Designing a nanobody against dynein light chain roadblock-type 2

The surface this nanobody covers is built around a short strand of the target, with a loop at either end and helices on its flanks. The target is dynein light chain roadblock-type 2 from Aphidini aphids, and the sequence may be just one domain of it. All structures and outcomes here are predictions, with no measured affinity behind them.

Target: MNDIHHEFEETVKRIQSHNGVDGVIVVNNNGDLITSTLDMRSSVNNAEMMSKLADNAKGFVRNLDPTNELTVLRMGSKRREVLVAPGKFHLNIFFRQIIF

Starting nanobody: QVQLQESGGGLVAAGGSLRLSCAASGNVLSIYTVGWYRQAPGKERELVASITLAGRTTYADSVKGRFTISRDNAKNTVYLAMASLKPEDTAVYYCAAKPIYRRGGRLYVSGRYDYWGQGTQVTVSS

Computed backbone of the complex, before any changes:
């Protein structure tokens, strides 16, 4: 059993079970927008910023272990959570409000 | 729909400069990427430079350091500043755009250049 894939699936299920997902952005590996549920200004700004963060996180994971790869970057704040999940040819960015 | 109109072409001596403009009209808020292509007689059209709505740029190796692409969203215009021009830069220059679509409440960016201008001639004399 691949524990990394199972952990990612369980993380996605947990997030989906706690409603509040209010935005999705998909970017290509160069950080260019592919699709988004947000407005154009938010989509462009977030795609650029999150792509830079994801590239840094990927580099950190590979530096620690060159045979490893980033599966998810999760950023929590007082009111919001952002998940960045690399795919084969793209990057998925999820926005969620934190609901009690 | 989007219409693109190039301007600023002409004849210039080697070592000189020109600034091309690409003015967009119509549904201009739907434009994500603008690219400049050029085509010399008997050659394939080649991408020279591109700029996205976020300001991310690309350049062909043959023009790096000499050409600068920029974007003025208030005027819906993209510029190509060409410096240190060489006879090999002689071509028809086209601007092209990749649009954003809205479908089913989502934005989608085209993977290809769907809109093209008519072209402007640039001639660099020896």
């Amino acid at each position: 059993m691949n524990d990394i894939h199972h952990e990612f699936e369980e993380t996605v299920k947990r997030i989906q079970s706690h409603n509040g997902v209010d935005g999705v952005i998909v970017v290509n590996n160069n950080g260019d927008l592919i699709t988004s549920t947000l407005d154009m200004r938010s989509s462009v700004n977030n795609a650029e910023m999150m792509s830079k963060l994801a590239d840094n996180a990927k580099g950190f994971v590979r530096n620690l272990d060159p045979t490893n790869e980033l599966t998810v970057l999760r950023m929590g704040s007082k009111r919001r959570e952002v998940l960045v999940a690399p795919g084969k040819f793209h990057l998925n960015i999820f926005f969620r409000q934190i609901i009690f | 729909q989007v219409q693109l109109q190039e301007s600023g072409g002409g004849l210039v001596a080697a070592g000189g400069s020109l600034r091309l403009s690409c003015a967009a009209s119509g549904n201009v808020l739907s434009i994500y990427t603008v690219g400049w292509y050029r085509q010399a007689p008997g050659k394939e059209r080649e991408l020279v430079a591109s700029i996205t709505l976020a300001g991310r740029t690309t350049y062909a190796d043959s023009v790096k350091g000499r050409f600068t692409i920029s974007r003025d969203n208030a005027k819906n215009t993209v510029y190509l500043a060409m410096a240190s021009l060489k006879p090999e830069d002689t071509a028809v220059y086209y601007c092209a755009a990749k649009p954003i679509y809205r479908r089913g409440g989502r934005l989608y960016v085209s993977g290809r250049y769907d809109y093209w201008g008519q072209g402007t001639q640039v001639t660099v004399s020896s």

Residues are numbered sequentially along each chain, without an antibody numbering scheme. At the start, the binder's CDR3 loop runs along target I34 to S36, making backbone hydrogen bonds through L107 and V109. In CDR1, Y32 packs against target L33 and V44 and hydrogen-bonds to the L33 backbone. In CDR2, R56 forms a salt bridge with target D32. Each trial alters the best design so far, called the reference, and its substitutions are kept only if it scores above that design.

The first trial, Y108→K in CDR3, scores below the reference. The tyrosine rests on target T35, whereas the lysine only grazes I34 and T35. A flexible, charged chain probably replaces the ring's broad surface poorly.

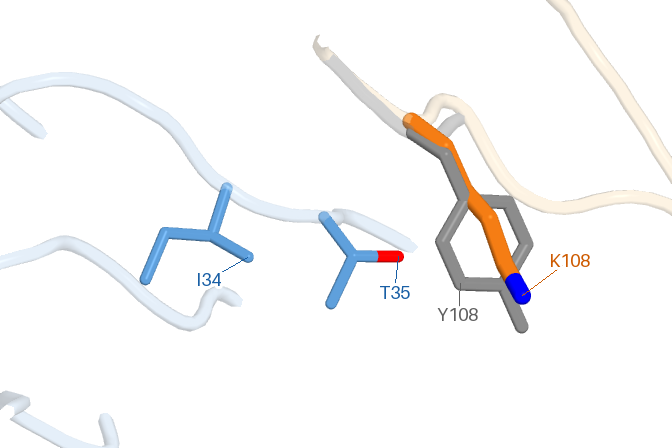
Binder Y108→K beside target I34 and T35, with the old side chain gray, the new one orange and target residues blue. Here and below, any dashes link polar atoms that lie close in one sampled model; some don't hold up in repeat predictions, and the text doesn't count them.

Next door, L107→H is predicted to be harmless. Histidine keeps the backbone bonds to target T35 and S36 and the packing on M40, and adds a hydrogen bond to the L38 backbone. Losses in CDR2, including the bond from R56 to target N30, may offset this gain.

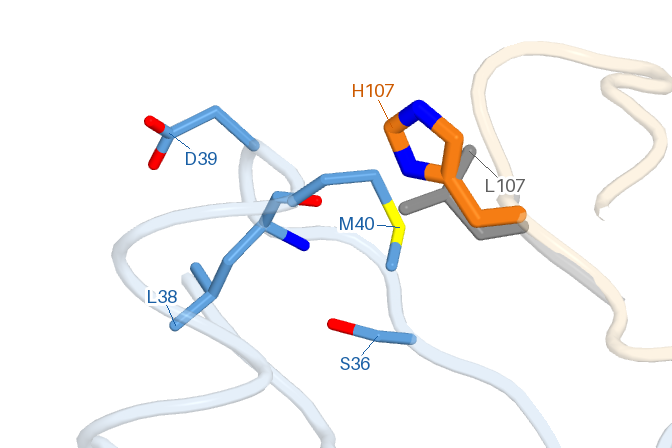
Binder L107→H with target S36, L38, D39 and M40.

In CDR1, Y32→H has a strongly negative predicted effect. No reliable binding pose emerges, so there are no new contacts to read. Histidine is shorter and more polar than tyrosine, and probably cannot both cover target L33 and V44 and reach the L33 backbone.

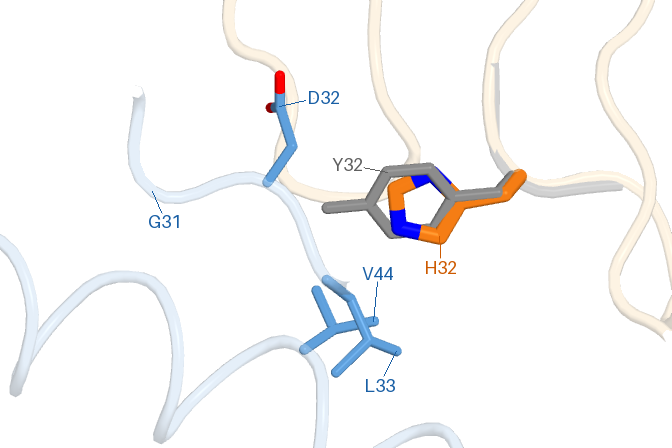
Binder Y32→H, overlaid on the reference pose, with target G31, D32, L33 and V44.

Y108→E scores level with the reference. Glutamate gives up target T35 but settles against target H5. The ring is therefore dispensable here, perhaps provided its replacement finds another partner, which lysine does not.

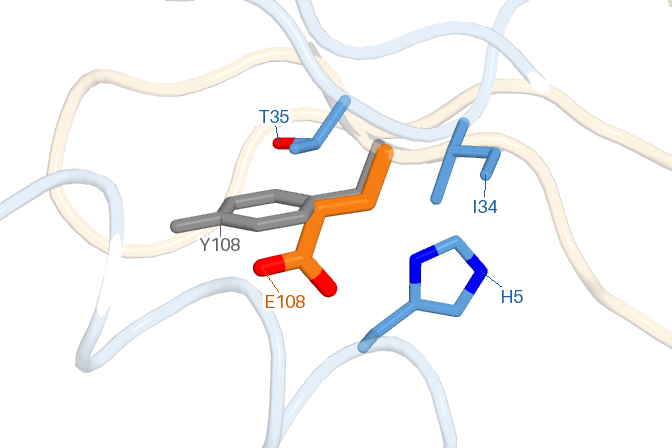
Binder Y108→E with target H5, I34 and T35.

Together, Y32→K and R56→T are predicted to be very harmful, and the complex cannot be placed with confidence. The pair removes both the ring on target L33 and the arginine that engages target N30 and D32. Either loss could be responsible.

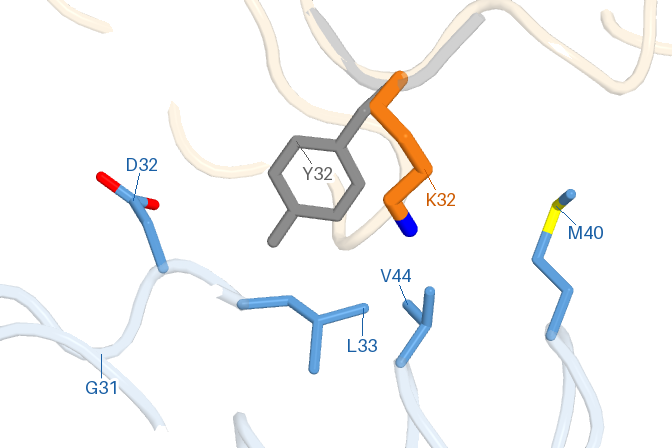
Binder Y32→K, overlaid on the reference pose, with target G31, D32, L33, M40 and V44.

R106→I in CDR3 scores above the reference and is carried forward. The arginine lies against target T37, while isoleucine packs on E9 in a flanking helix. Binder Y108 also gains contact with target H5, and Y32 with target D32. A compact hydrophobic side chain may let the loop sit closer to that helix.

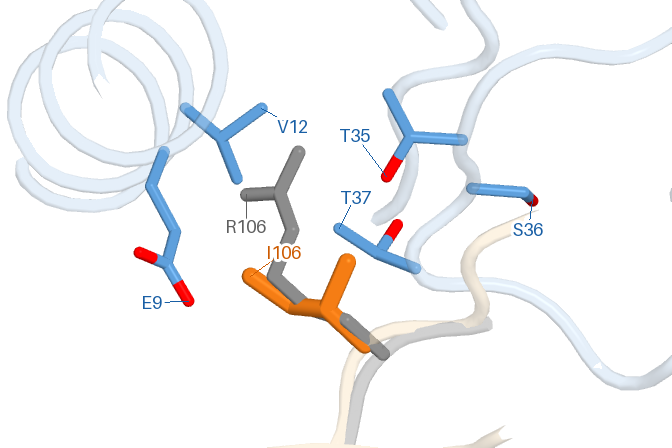
Binder R106→I with target E9, V12, T35, S36 and T37.

The predicted effect of S30→N with R103→Y is neutral. In CDR1, asparagine rests on target M40, which serine only brushes. In CDR3, tyrosine loses the arginine's salt bridge to target E9 and finds no lasting partner. Either the bridge is worth little or the changes cancel.

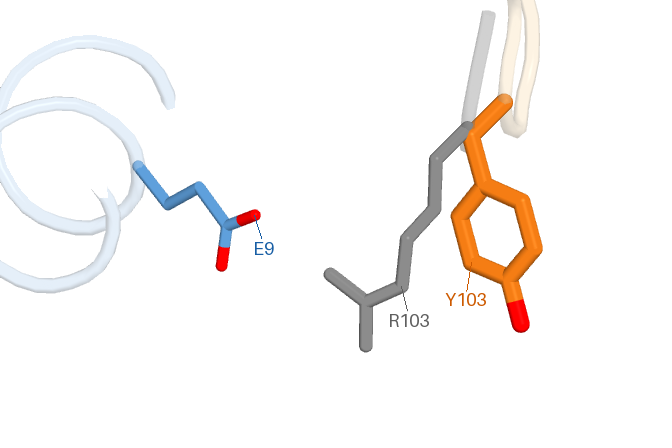
Binder R103→Y with target E9.

L29→I with S30→L likewise leaves the score about where it was. Both CDR1 positions hardly reach target M40, before or after, so the added hydrophobic surface appears to have little to bury against.

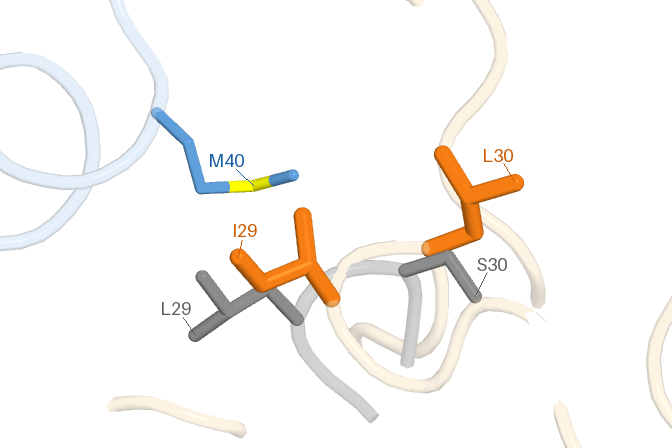
Binder L29→I and S30→L with target M40.

Y32→F is predicted to be harmful. Phenylalanine still packs on target L33, but loses the hydrogen bond to its backbone and the contact with target D32. Because the two side chains differ only by a hydroxyl, this is good evidence that the hydroxyl contributes.

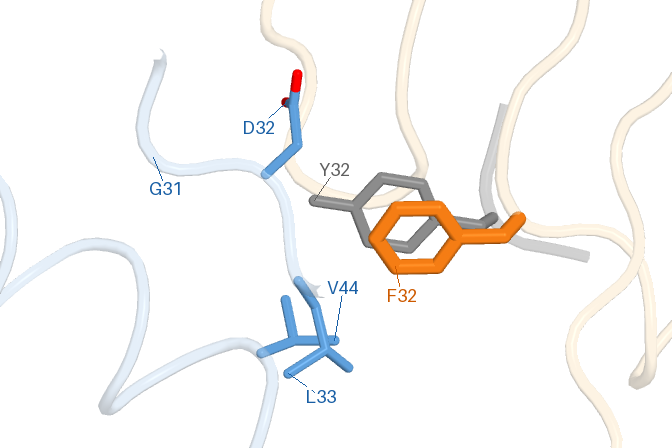
Binder Y32→F with target G31, D32, L33 and V44.

Y32→R scores far below the reference and yields no trustworthy pose. Arginine can donate hydrogen bonds, and target D32 offers an opposite charge nearby, yet that does not suffice. Among the variants here, only phenylalanine preserves a pose, suggesting that the six-membered ring seats the binder and the hydroxyl refines the fit.

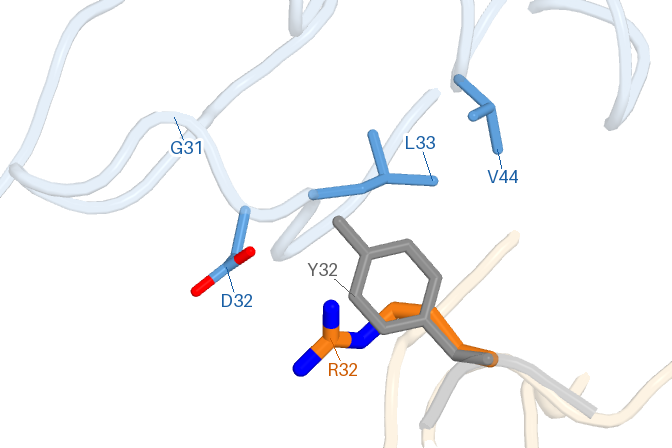
Binder Y32→R with target G31, D32, L33 and V44.

Combining I106→R with Y108→H has a negative predicted effect. The restored arginine leaves target E9 for V12 and T37 and hydrogen-bonds to Q16. Histidine bonds to target T35 and keeps E9 but loses H5. New hydrogen bonds thus need not improve a design. The result agrees with the earlier preference for isoleucine, though the histidine's share is unknown.

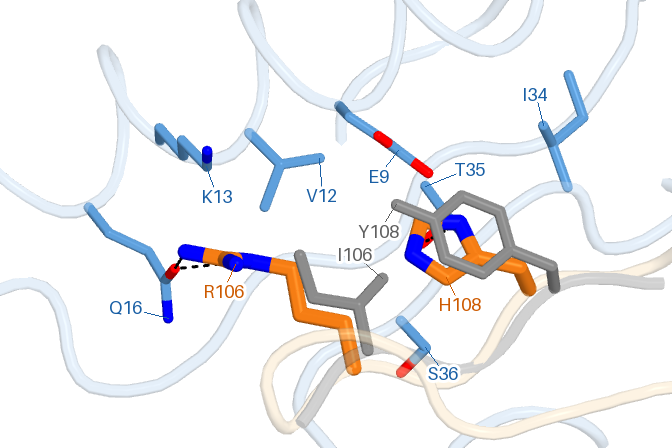
Binder I106→R and Y108→H with target E9, V12, K13, Q16, I34, T35 and S36.

On its own, R103→T is predicted to be harmless. Threonine trades the salt bridge with target E9 for contact with target M1. The bridge again looks expendable, as is common for charge pairs exposed to water.

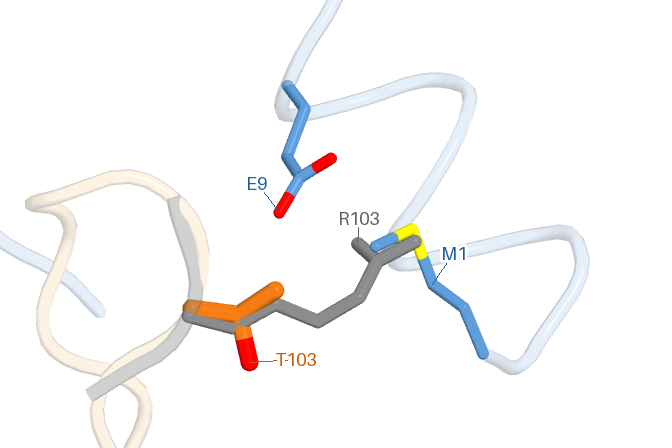
Binder R103→T with target M1 and E9.

R56→Y with L107→I scores below the reference. Isoleucine reproduces the leucine's contacts. Tyrosine still touches target N30 and D32, but cannot make the salt bridges that arginine now forms with D32 and E48. The lost charge is the likelier cause, although neither substitution is tested alone.

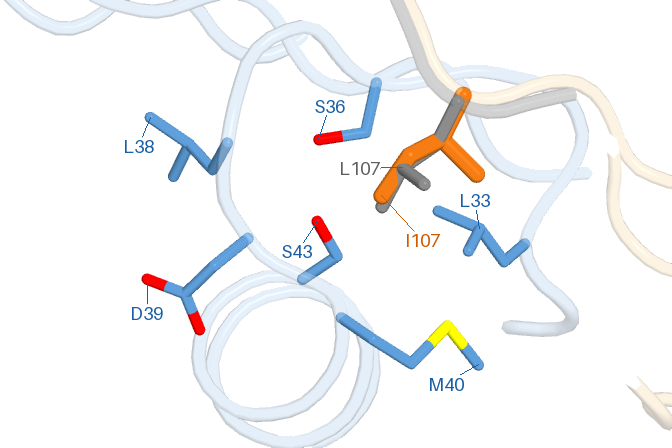
Binder L107→I with target L33, S36, L38, D39, M40 and S43.

For A54→L with I106→L, the predicted effect is negative. Leucine 54 in CDR2 presses on target V44 and E48, which alanine scarcely meets, and leucine 106 adds target V12 and T37 to its E9 contact. Binder L53, however, loses target M40. The extra bulk may shift the pose, but the contacts do not clearly explain the decline.

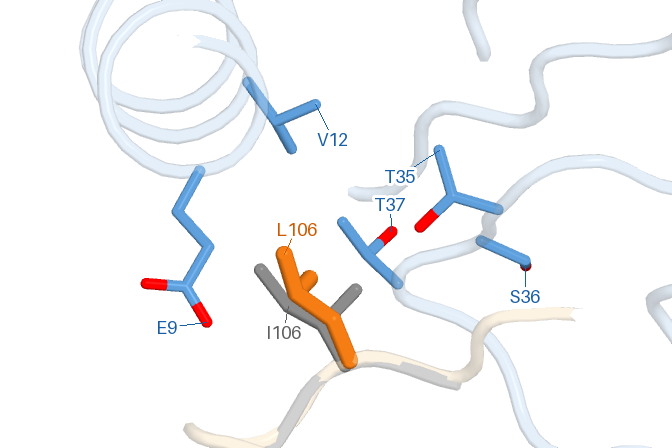
Binder I106→L with target E9, V12, T35, S36 and T37.

L107→T with G111→P is predicted to be helpful, and both enter the reference. Threonine keeps the backbone bonds to the target strand and the packing on M40, and adds a hydrogen bond to the L38 backbone. Binder R102 also gains a bond to that backbone and packs on target D39. Position 111 has no persistent target contact either way, but proline may stiffen CDR3. The credit cannot be divided, especially as histidine at 107 makes an L38 bond without benefit.

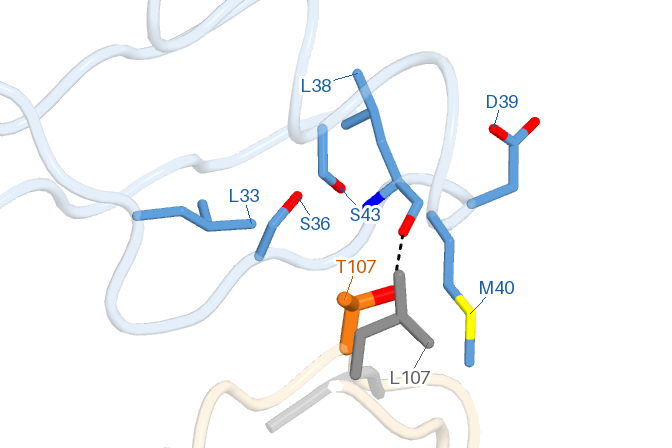
Binder L107→T with target L33, S36, L38, D39, M40 and S43.

In CDR2, T52→V scores about the same as the reference. Threonine only skims target D32, and the similarly shaped valine only skims D32 and E48, so this hydroxyl seems to matter little.

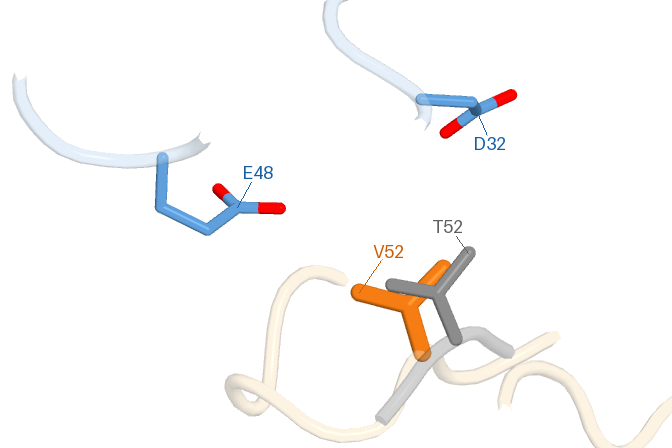
Binder T52→V with target D32 and E48.

R102→H in CDR3 is predicted to be very harmful. Arginine bonds to the target L38 backbone and lies across D39 and M40, while histidine, probably too short, holds none of these contacts. Binder Y32 also loses target V44, and R56 its bridge to target E48, suggesting that R102 helps position the whole interface.

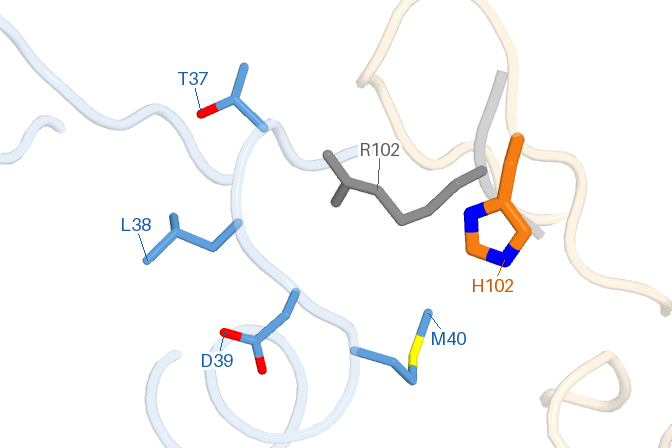
Binder R102→H with target T37, L38, D39 and M40.

The best design carries R106→I, L107→T and G111→P. It scores far above the start, and its predicted interface is moderately confident.

Final nanobody: QVQLQESGGGLVAAGGSLRLSCAASGNVLSIYTVGWYRQAPGKERELVASITLAGRTTYADSVKGRFTISRDNAKNTVYLAMASLKPEDTAVYYCAAKPIYRRGGITYVSPRYDYWGQGTQVTVSS

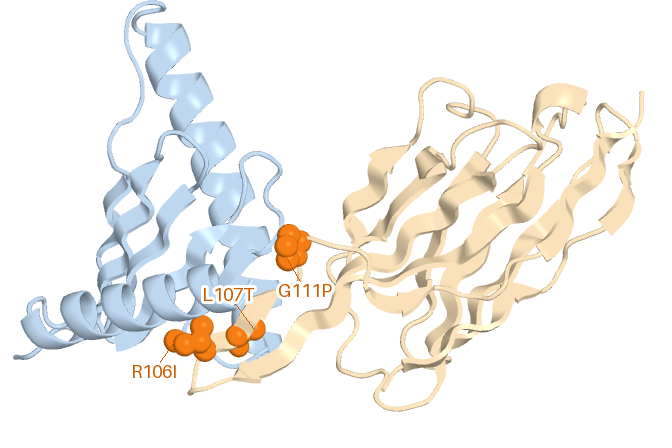
The final complex, with the target pale blue, the binder pale orange and the side chains that differ from the start as orange spheres.

On this target, the predictions favor a CDR3 whose backbone pairs with the I34 to S36 strand through binder positions 107 and 109. Around it, they favor tyrosine at binder 32, with its ring on target L33 and V44 and its hydroxyl bonded to the backbone, and arginine at 102, reaching target L38 to M40. Isoleucine is preferred at 106, beside the helix bearing target E9. With less certainty, they favor arginine at 56 for acidic target D32 and E48, and threonine at 107 together with proline at 111.

Binder positions 29, 30, 52 and 103 tolerate the changes tried, and 108 accepts glutamate. The predictions argue against replacing Y32, putting histidine at 102, lysine at 108 or arginine at 106, and adding bulk at 54 and changing 106 to leucine at the same time.